Mutations in a minibinder for a WGR domain-containing protein

The target is a WGR domain-containing protein from Bacteroidales, possibly a single domain of it.

Target sequence: MTPRLGQYIFRMISGWWRICQVIDVFTTTQGLPGYAYAEVDGEPEFAREDRELARRRVYELNGWKYRPK

Starting binder sequence: QSEFEKLVRKLARELRREKVRITLEFDGETPLSAAEILEKFARGKASRREFRAVLRALRNNVKDPEIREILHALDDFLKAYETGSGFRRRFED

Folding the sequences together gives this model.
């Protein structure tokens, strides 16, 4: 599912789960999706084993109801 | 090295120096930082679409005045390219 402009996501960047925000959404000339995102200043990094903590933080930032797996 | 290529490389260096943490994902491919895409483009390994997507993301989201000056200079090069004559001469230098 392609994230929307302004949506928060998390990504593994340089060995850490990092909280990011989608800052641009575009479509290639071939009709395939693309997007740009920036790491959010002031948000924590999470260790590789702490993916669920990063997921919870993204849910909180997006205003979604978090349910633990 | 053309003046255009020098500006592209300069932009990539400034993004790294200022620690601009913008990443792009294309067509489900491995995400690359804006600086990485500019470096690939300078080597002829990235498309104009990728380059334009990076410039748009930076233009809309980066406030650093030195980076914005480079972005304006690149816009001027691209406008000259569209008219043809000025861009060709600069590329040949």
């Amino acid at each position: 599912m392609t994230p929307r402009l302004g949506q928060y996501i998390f990504r593994m960047i340089s060995g850490w789960w990092r909280i990011c925000q989608v800052i641009d959404v575009f479509t290639t000339t071939q009709g395939l999706p693309g997007y740009a995102y920036a790491e959010v200043d002031g948000e924590p990094e999470f260790a590789r084993e702490d993916r669920e903590l990063a997921r919870r933080r993204v849910y909180e930032l997006n205003g979604w109801k978090y349910r633990p797996k | 090295q053309s003046e255009f290529e020098k500006l592209v490389r300069k932009l990539a260096r400034e993004l790294r120096r200022e620690k601009v943490r913008i990443t792009l994902e294309f067509d489900g491919e491995t995400p690359l930082s804006a600086a990485e895409i500019l470096e690939k483009f300078a080597r002829g390994k990235a498309s104009r679409r990728e380059f334009r997507a990076v410039l748009r993301a930076l233009r809309n989201n980066v406030k650093d005045p030195e980076i914005r000056e480079i972005l304006h200079a690149l816009d001027d090069f691209l406008k000259a390219y569209e008219t043809g004559s000025g861009f060709r001469r600069r590329f040949e230098d």

Every structure and every effect on binding described here is a computed prediction, not a measurement.

The first variant carries the binder mutations R21F and N61I, and its predicted binding is greatly reduced. R21, in a loop, holds target E39 through a salt bridge and a backbone hydrogen bond. Phenylalanine keeps neither and only grazes target A38 and E39. In helix 3, isoleucine meets target I23 just as N61 does, so the loosened loop is the likelier cause.

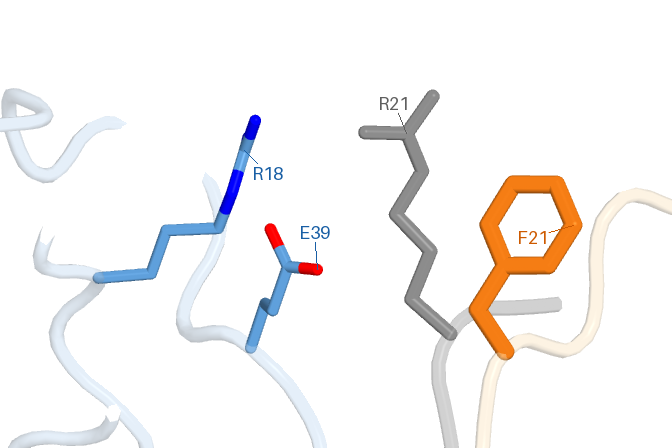
R21F with target R18 and E39; in the close-ups, old side chains are gray, new ones orange and target residues blue. These views use one predicted model apiece and draw its polar contacts as dashes; the discussion ignores those that don't recur across predictions.

With R21H and N61F, predicted binding is essentially unchanged. Histidine also gives up the salt bridge to target E39 but retains the backbone hydrogen bond, while the new phenylalanine reaches target A38 as well as I23. This suggests that the backbone bond matters more than the charge pair. The starting design remains the current lead.

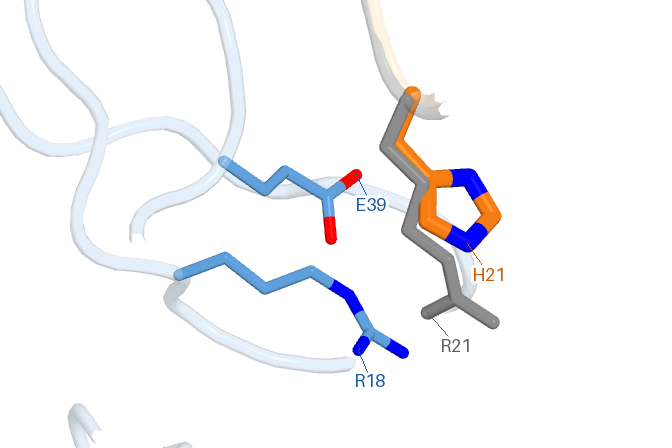
R21H with target R18 and E39.

R21K with T23Y scores above the starting design. Lysine preserves the backbone bond to target E39, with neither arginine's salt bridge nor its close approach to the like-charged target R18. In strand 1, tyrosine keeps threonine's backbone pairing with target Y37, extends to I13 and E39, and hydrogen-bonds to the latter. A ring tipped with a hydroxyl plausibly suits this partly nonpolar, partly acidic patch. Both mutations enter the current lead.

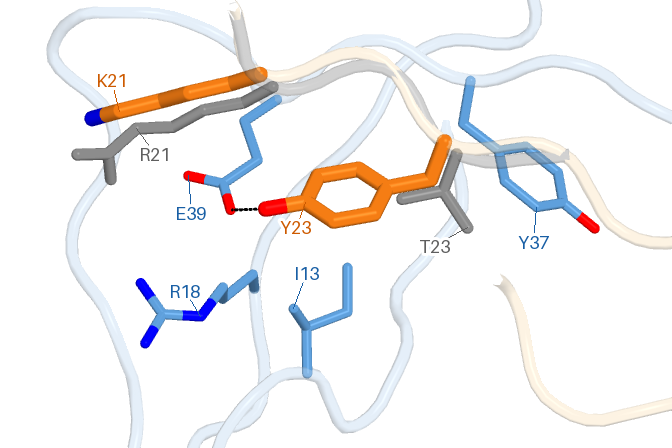
T23Y and R21K with target I13, R18, Y37 and E39.

The variant combining Y23L and D27P ranks worse than the current lead. Leucine still covers target I13 and Y37 but loses tyrosine's hold on E39. In the loop after strand 1, proline trades aspartate's contact with target Q30 for T28 and P33 while staying against L32. Either the missing hydroxyl or a stiffer loop could be responsible.

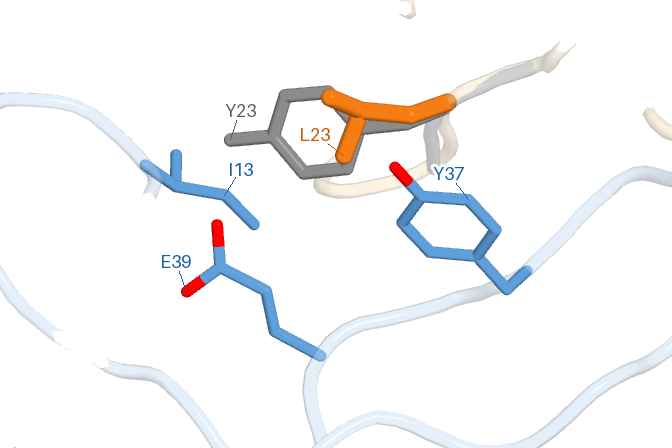
Y23L with target I13, Y37 and E39.

E25R and P31M together are expected to reduce affinity. Binder E25, in strand 1, forms a salt bridge with target R11, and arginine puts a like charge there instead. Methionine lies against target R11, I13 and Y37, where the loop proline only brushes Y37. That extra contact brings no net gain, and the cost cannot be assigned to either mutation.

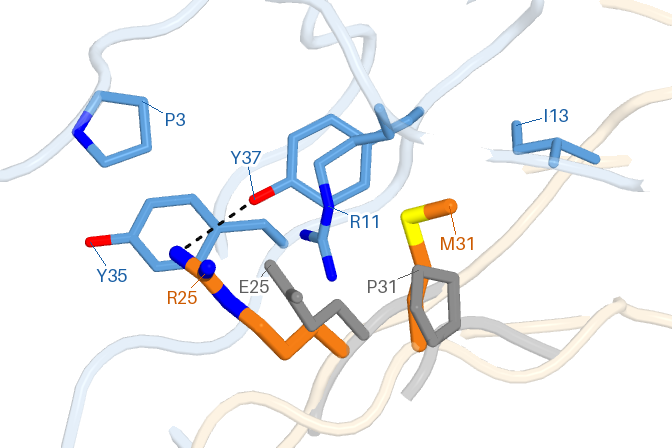
E25R and P31M with target P3, R11, I13, Y35 and Y37.

The calculation strongly disfavors I22M with E25A. Methionine takes over isoleucine's contact with target I23. Alanine maintains the backbone pairing with target Y35 and touches that residue, but loses glutamate's salt bridge to R11 and its hold on Y37. Shortening this side chain may be costly, although methionine is also a weaker strand former than isoleucine.

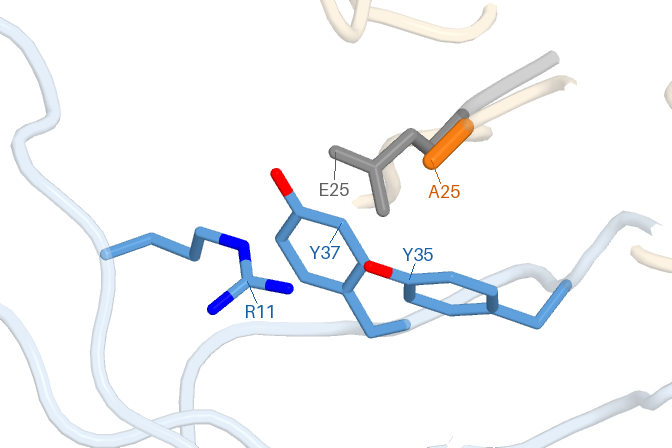
E25A with target R11, Y35 and Y37.

D27T with A53K leaves predicted binding about where it was. Threonine exchanges aspartate's contacts with target Q30 and L32 for hydrogen bonds to the backbone of P33. In helix 3, lysine rests against target F26 as alanine does. The rearrangement offers no evident advantage and is not kept.

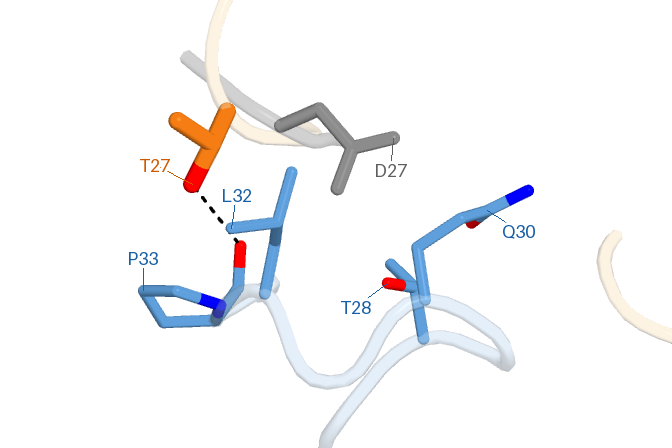
D27T with target T28, Q30, L32 and P33.

A variant with E25S and F26I scores below the current lead. Serine, like alanine, stays paired with target Y35 but falls short of R11 and Y37. The binder's F26 touches target F26 and T28, whereas the smaller isoleucine reaches only F26. Both mutations trim side chains from strand 1, and either loss could matter.

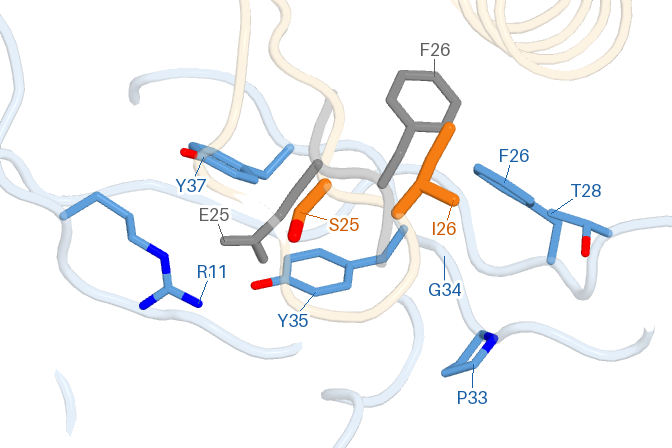
E25S and F26I with target R11, F26, T28, P33, G34, Y35 and Y37.

R49D and A57V, both in helix 3, improve predicted binding. R49 lies against target T28 and T29 in the current lead, while the shorter aspartate accepts a hydrogen bond from T29. Valine makes firm contact with target D24 and A36, which alanine hardly reaches. A better polar fit and a filled gap may both contribute, and the pair is carried forward.

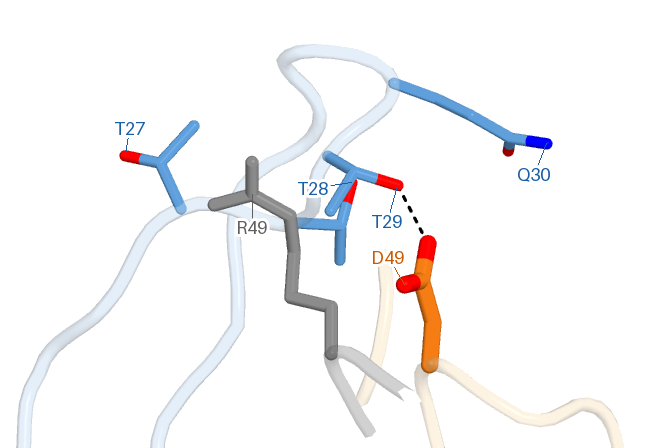
R49D with target T27, T28, T29 and Q30.

Combining E25R with D27N is expected to enhance affinity. Arginine keeps glutamate's contacts with target Y35, but drops the hydrogen bond to Y37 and replaces the R11 salt bridge with a like-charge approach. Asparagine reproduces aspartate's contacts with target L32 and P33, and binder Y23 regains side-chain packing against target E39. These contacts do not readily explain the gain. The variant becomes the current lead, showing that the effect of E25R must be judged alongside its accompanying mutations.

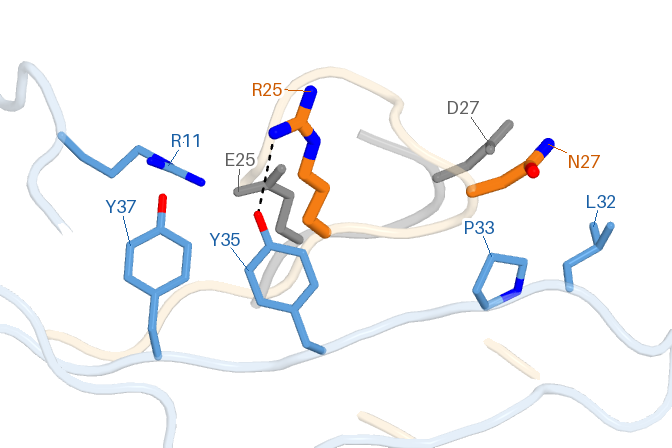
E25R and D27N with target R11, L32, P33, Y35 and Y37.

R25E with R56K ranks worse than this new lead. Glutamate restores the salt bridge to target R11 but retains only the backbone pairing with Y35, losing arginine's other contacts there. In helix 3, lysine preserves the salt bridge from R56 to target D24. Favorable charge pairs alone are evidently not enough.

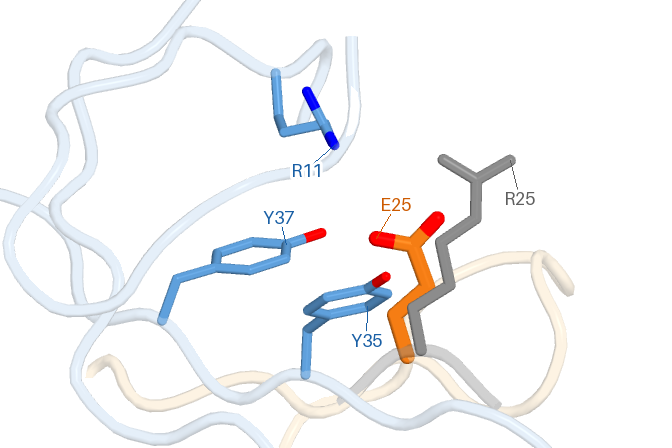
R25E with target R11, Y35 and Y37.

When R25E is paired with K19G, predicted binding is reduced. Neither lysine nor glycine at this loop position has a lasting contact with the target, and glutamate again gains target R11 while loosening its grip on Y35. The repetition suggests that arginine suits this lead better than glutamate, although glycine could also make the loop more flexible.

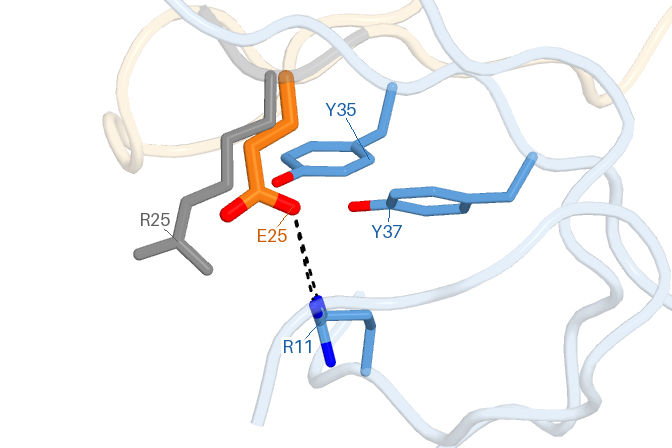
R25E with target R11, Y35 and Y37.

I22V and N61H together score about level with the current lead. Both new side chains stay against target I23, and histidine adds a hydrogen bond to its backbone. Valine keeps the branched, strand-friendly shape of isoleucine, which may be why it is tolerated. Neither mutation is retained.

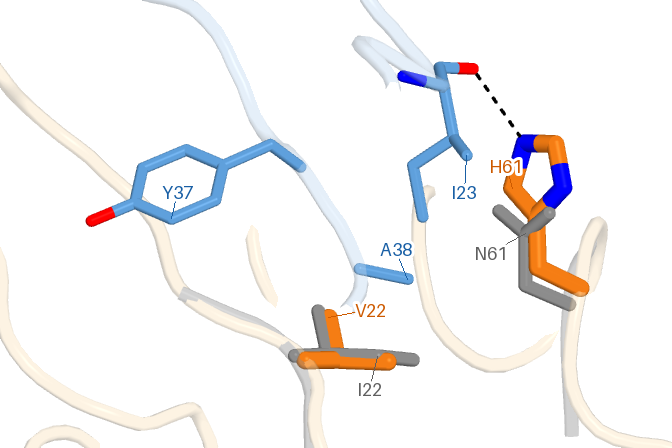
I22V and N61H with target I23, Y37 and A38.

The calculation disfavors Y23I with R56K. Isoleucine covers target I13 and Y37 but loses tyrosine's hydrogen bond to E39, and binder K21 lets go of E39 as well. Lysine at binder position 56 again pairs with target D24. The release of E39 is a plausible cause, though R56K may share the cost.

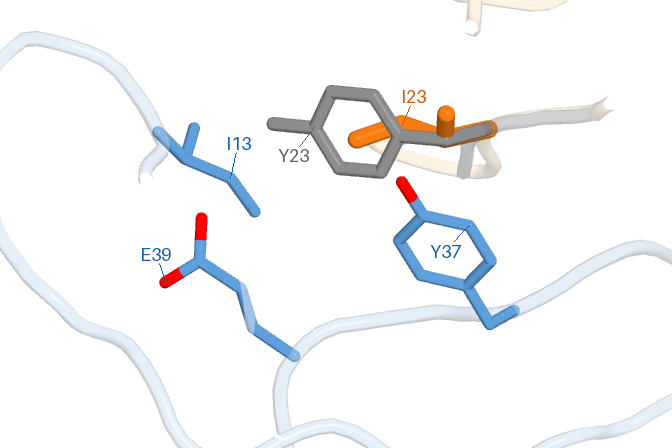
Y23I with target I13, Y37 and E39.

For K21R with R25I, predicted binding is effectively unchanged. Arginine at binder position 21 recovers the salt bridge to target E39, along with the like-charge approach to R18. Isoleucine keeps the backbone pairing and side-chain contact with target Y35, shedding both the additional hydrogen bond and the like charge near R11. Gains and losses may cancel, and the current lead stands.

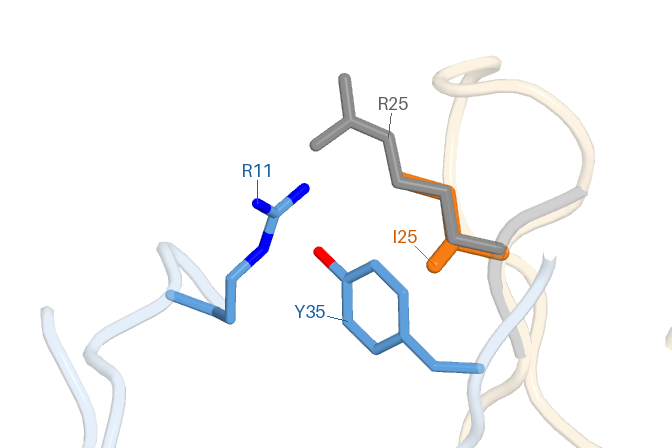
R25I with target R11 and Y35.

Y23W with D49K scores far below the current lead. Tryptophan still lies over target I13 and Y37 but does not reproduce tyrosine's hydrogen bond to E39. Lysine abandons target T28 and T29, including aspartate's hydrogen bonds to the latter, and settles by G31 and L32. Disturbing separate polar anchors at once may explain the size of the drop.

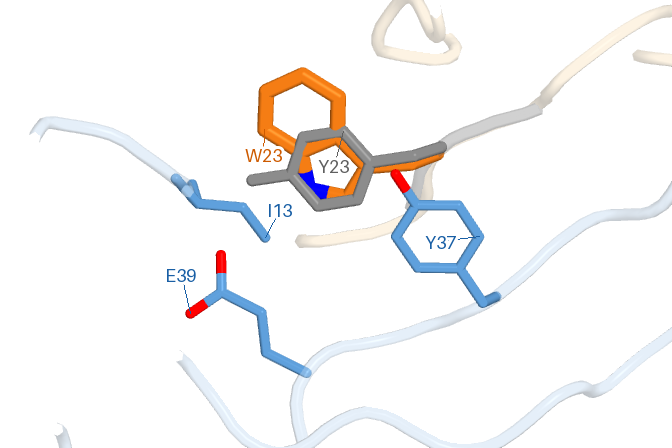
Y23W with target I13, Y37 and E39.

Y23N and D49S are expected to reduce affinity sharply. Asparagine holds target Y37 but loses I13 and E39. Serine still hydrogen-bonds to target T29, yet lacks aspartate's bond to its backbone and the close fit against T28 and T29. Polarity without sufficient reach appears inadequate at one or both sites.

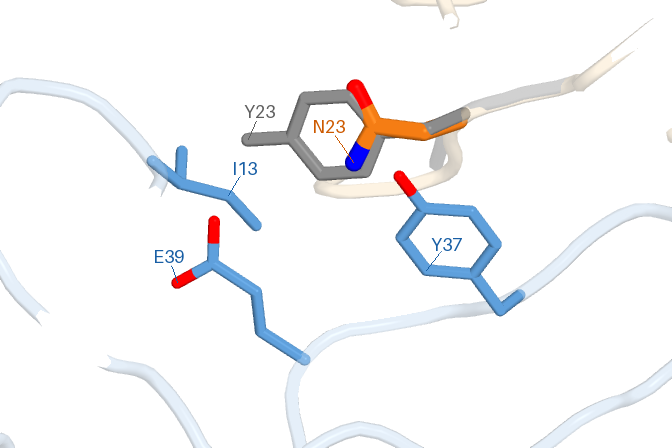
Y23N with target I13, Y37 and E39.

The variant bearing R25W and P31Y ranks worse than the current lead. Tryptophan spreads over target G34 and Y35, keeping the backbone pairing but not arginine's additional hydrogen bond. Tyrosine adds packing and a hydrogen bond at target R11 to proline's contact with Y37. Elsewhere, binder L24 loses target A36, and binder D49 loses its bond to the backbone of target T29, so the bulky rings may shift the fit.

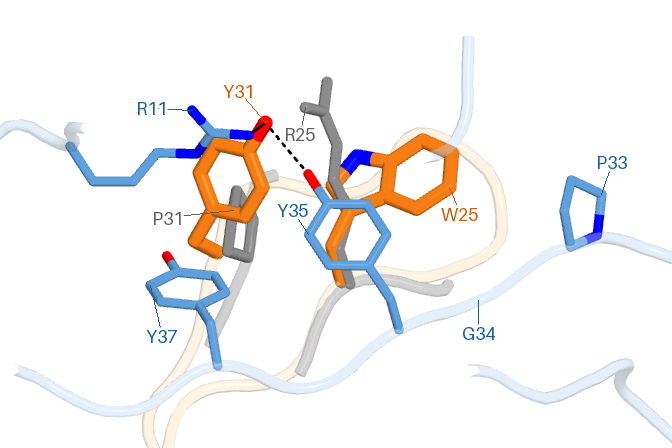
R25W and P31Y with target R11, P33, G34, Y35 and Y37.

The best design overall carries R21K, T23Y, E25R, D27N, R49D and A57V. It scores far above the starting design, and its interface is predicted with confidence.

Final binder sequence: QSEFEKLVRKLARELRREKVKIYLRFNGETPLSAAEILEKFARGKASRDEFRAVLRVLRNNVKDPEIREILHALDDFLKAYETGSGFRRRFED

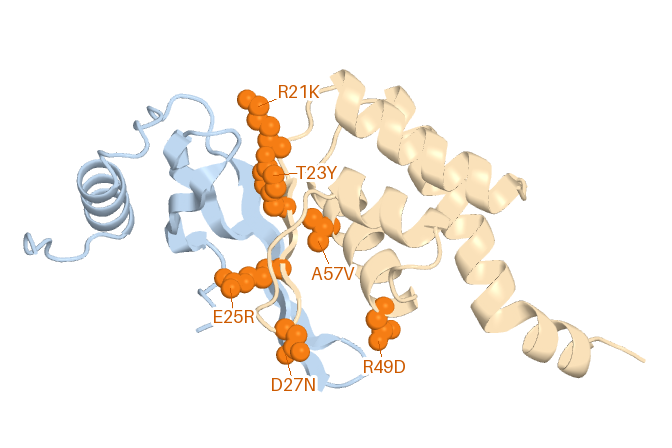
The final complex, with the target in pale blue, the binder in pale orange and side chains that differ from the start as orange spheres.

The predictions favor a binder that pairs its backbone along the target's strand, with binder positions 21, 23, 25 and 27 bonded to target E39, Y37, Y35 and P33, respectively. At binder position 21, lysine, arginine and histidine all preserve this pairing, while phenylalanine does not. Position 23 is best served by tyrosine, which spans target I13 and Y37 and hydrogen-bonds to E39. Position 25 does well with arginine against target Y35, and possibly with isoleucine; a salt bridge to R11 is not required. The binder's nonpolar I22, L24 and F26 cover target I23, F26 and A36.

In helix 3, the favored arrangement has aspartate at binder position 49 bonded to target T29, arginine at 56 paired with target D24, and valine at 57 against target D24 and A36. Binder positions 53 and 61 appear more permissive. The predictions argue against replacing the binder's Y23 or D49, placing very short side chains at position 25, or adding bulk at position 31. Since every variant changes two residues, these preferences are inferences from combinations.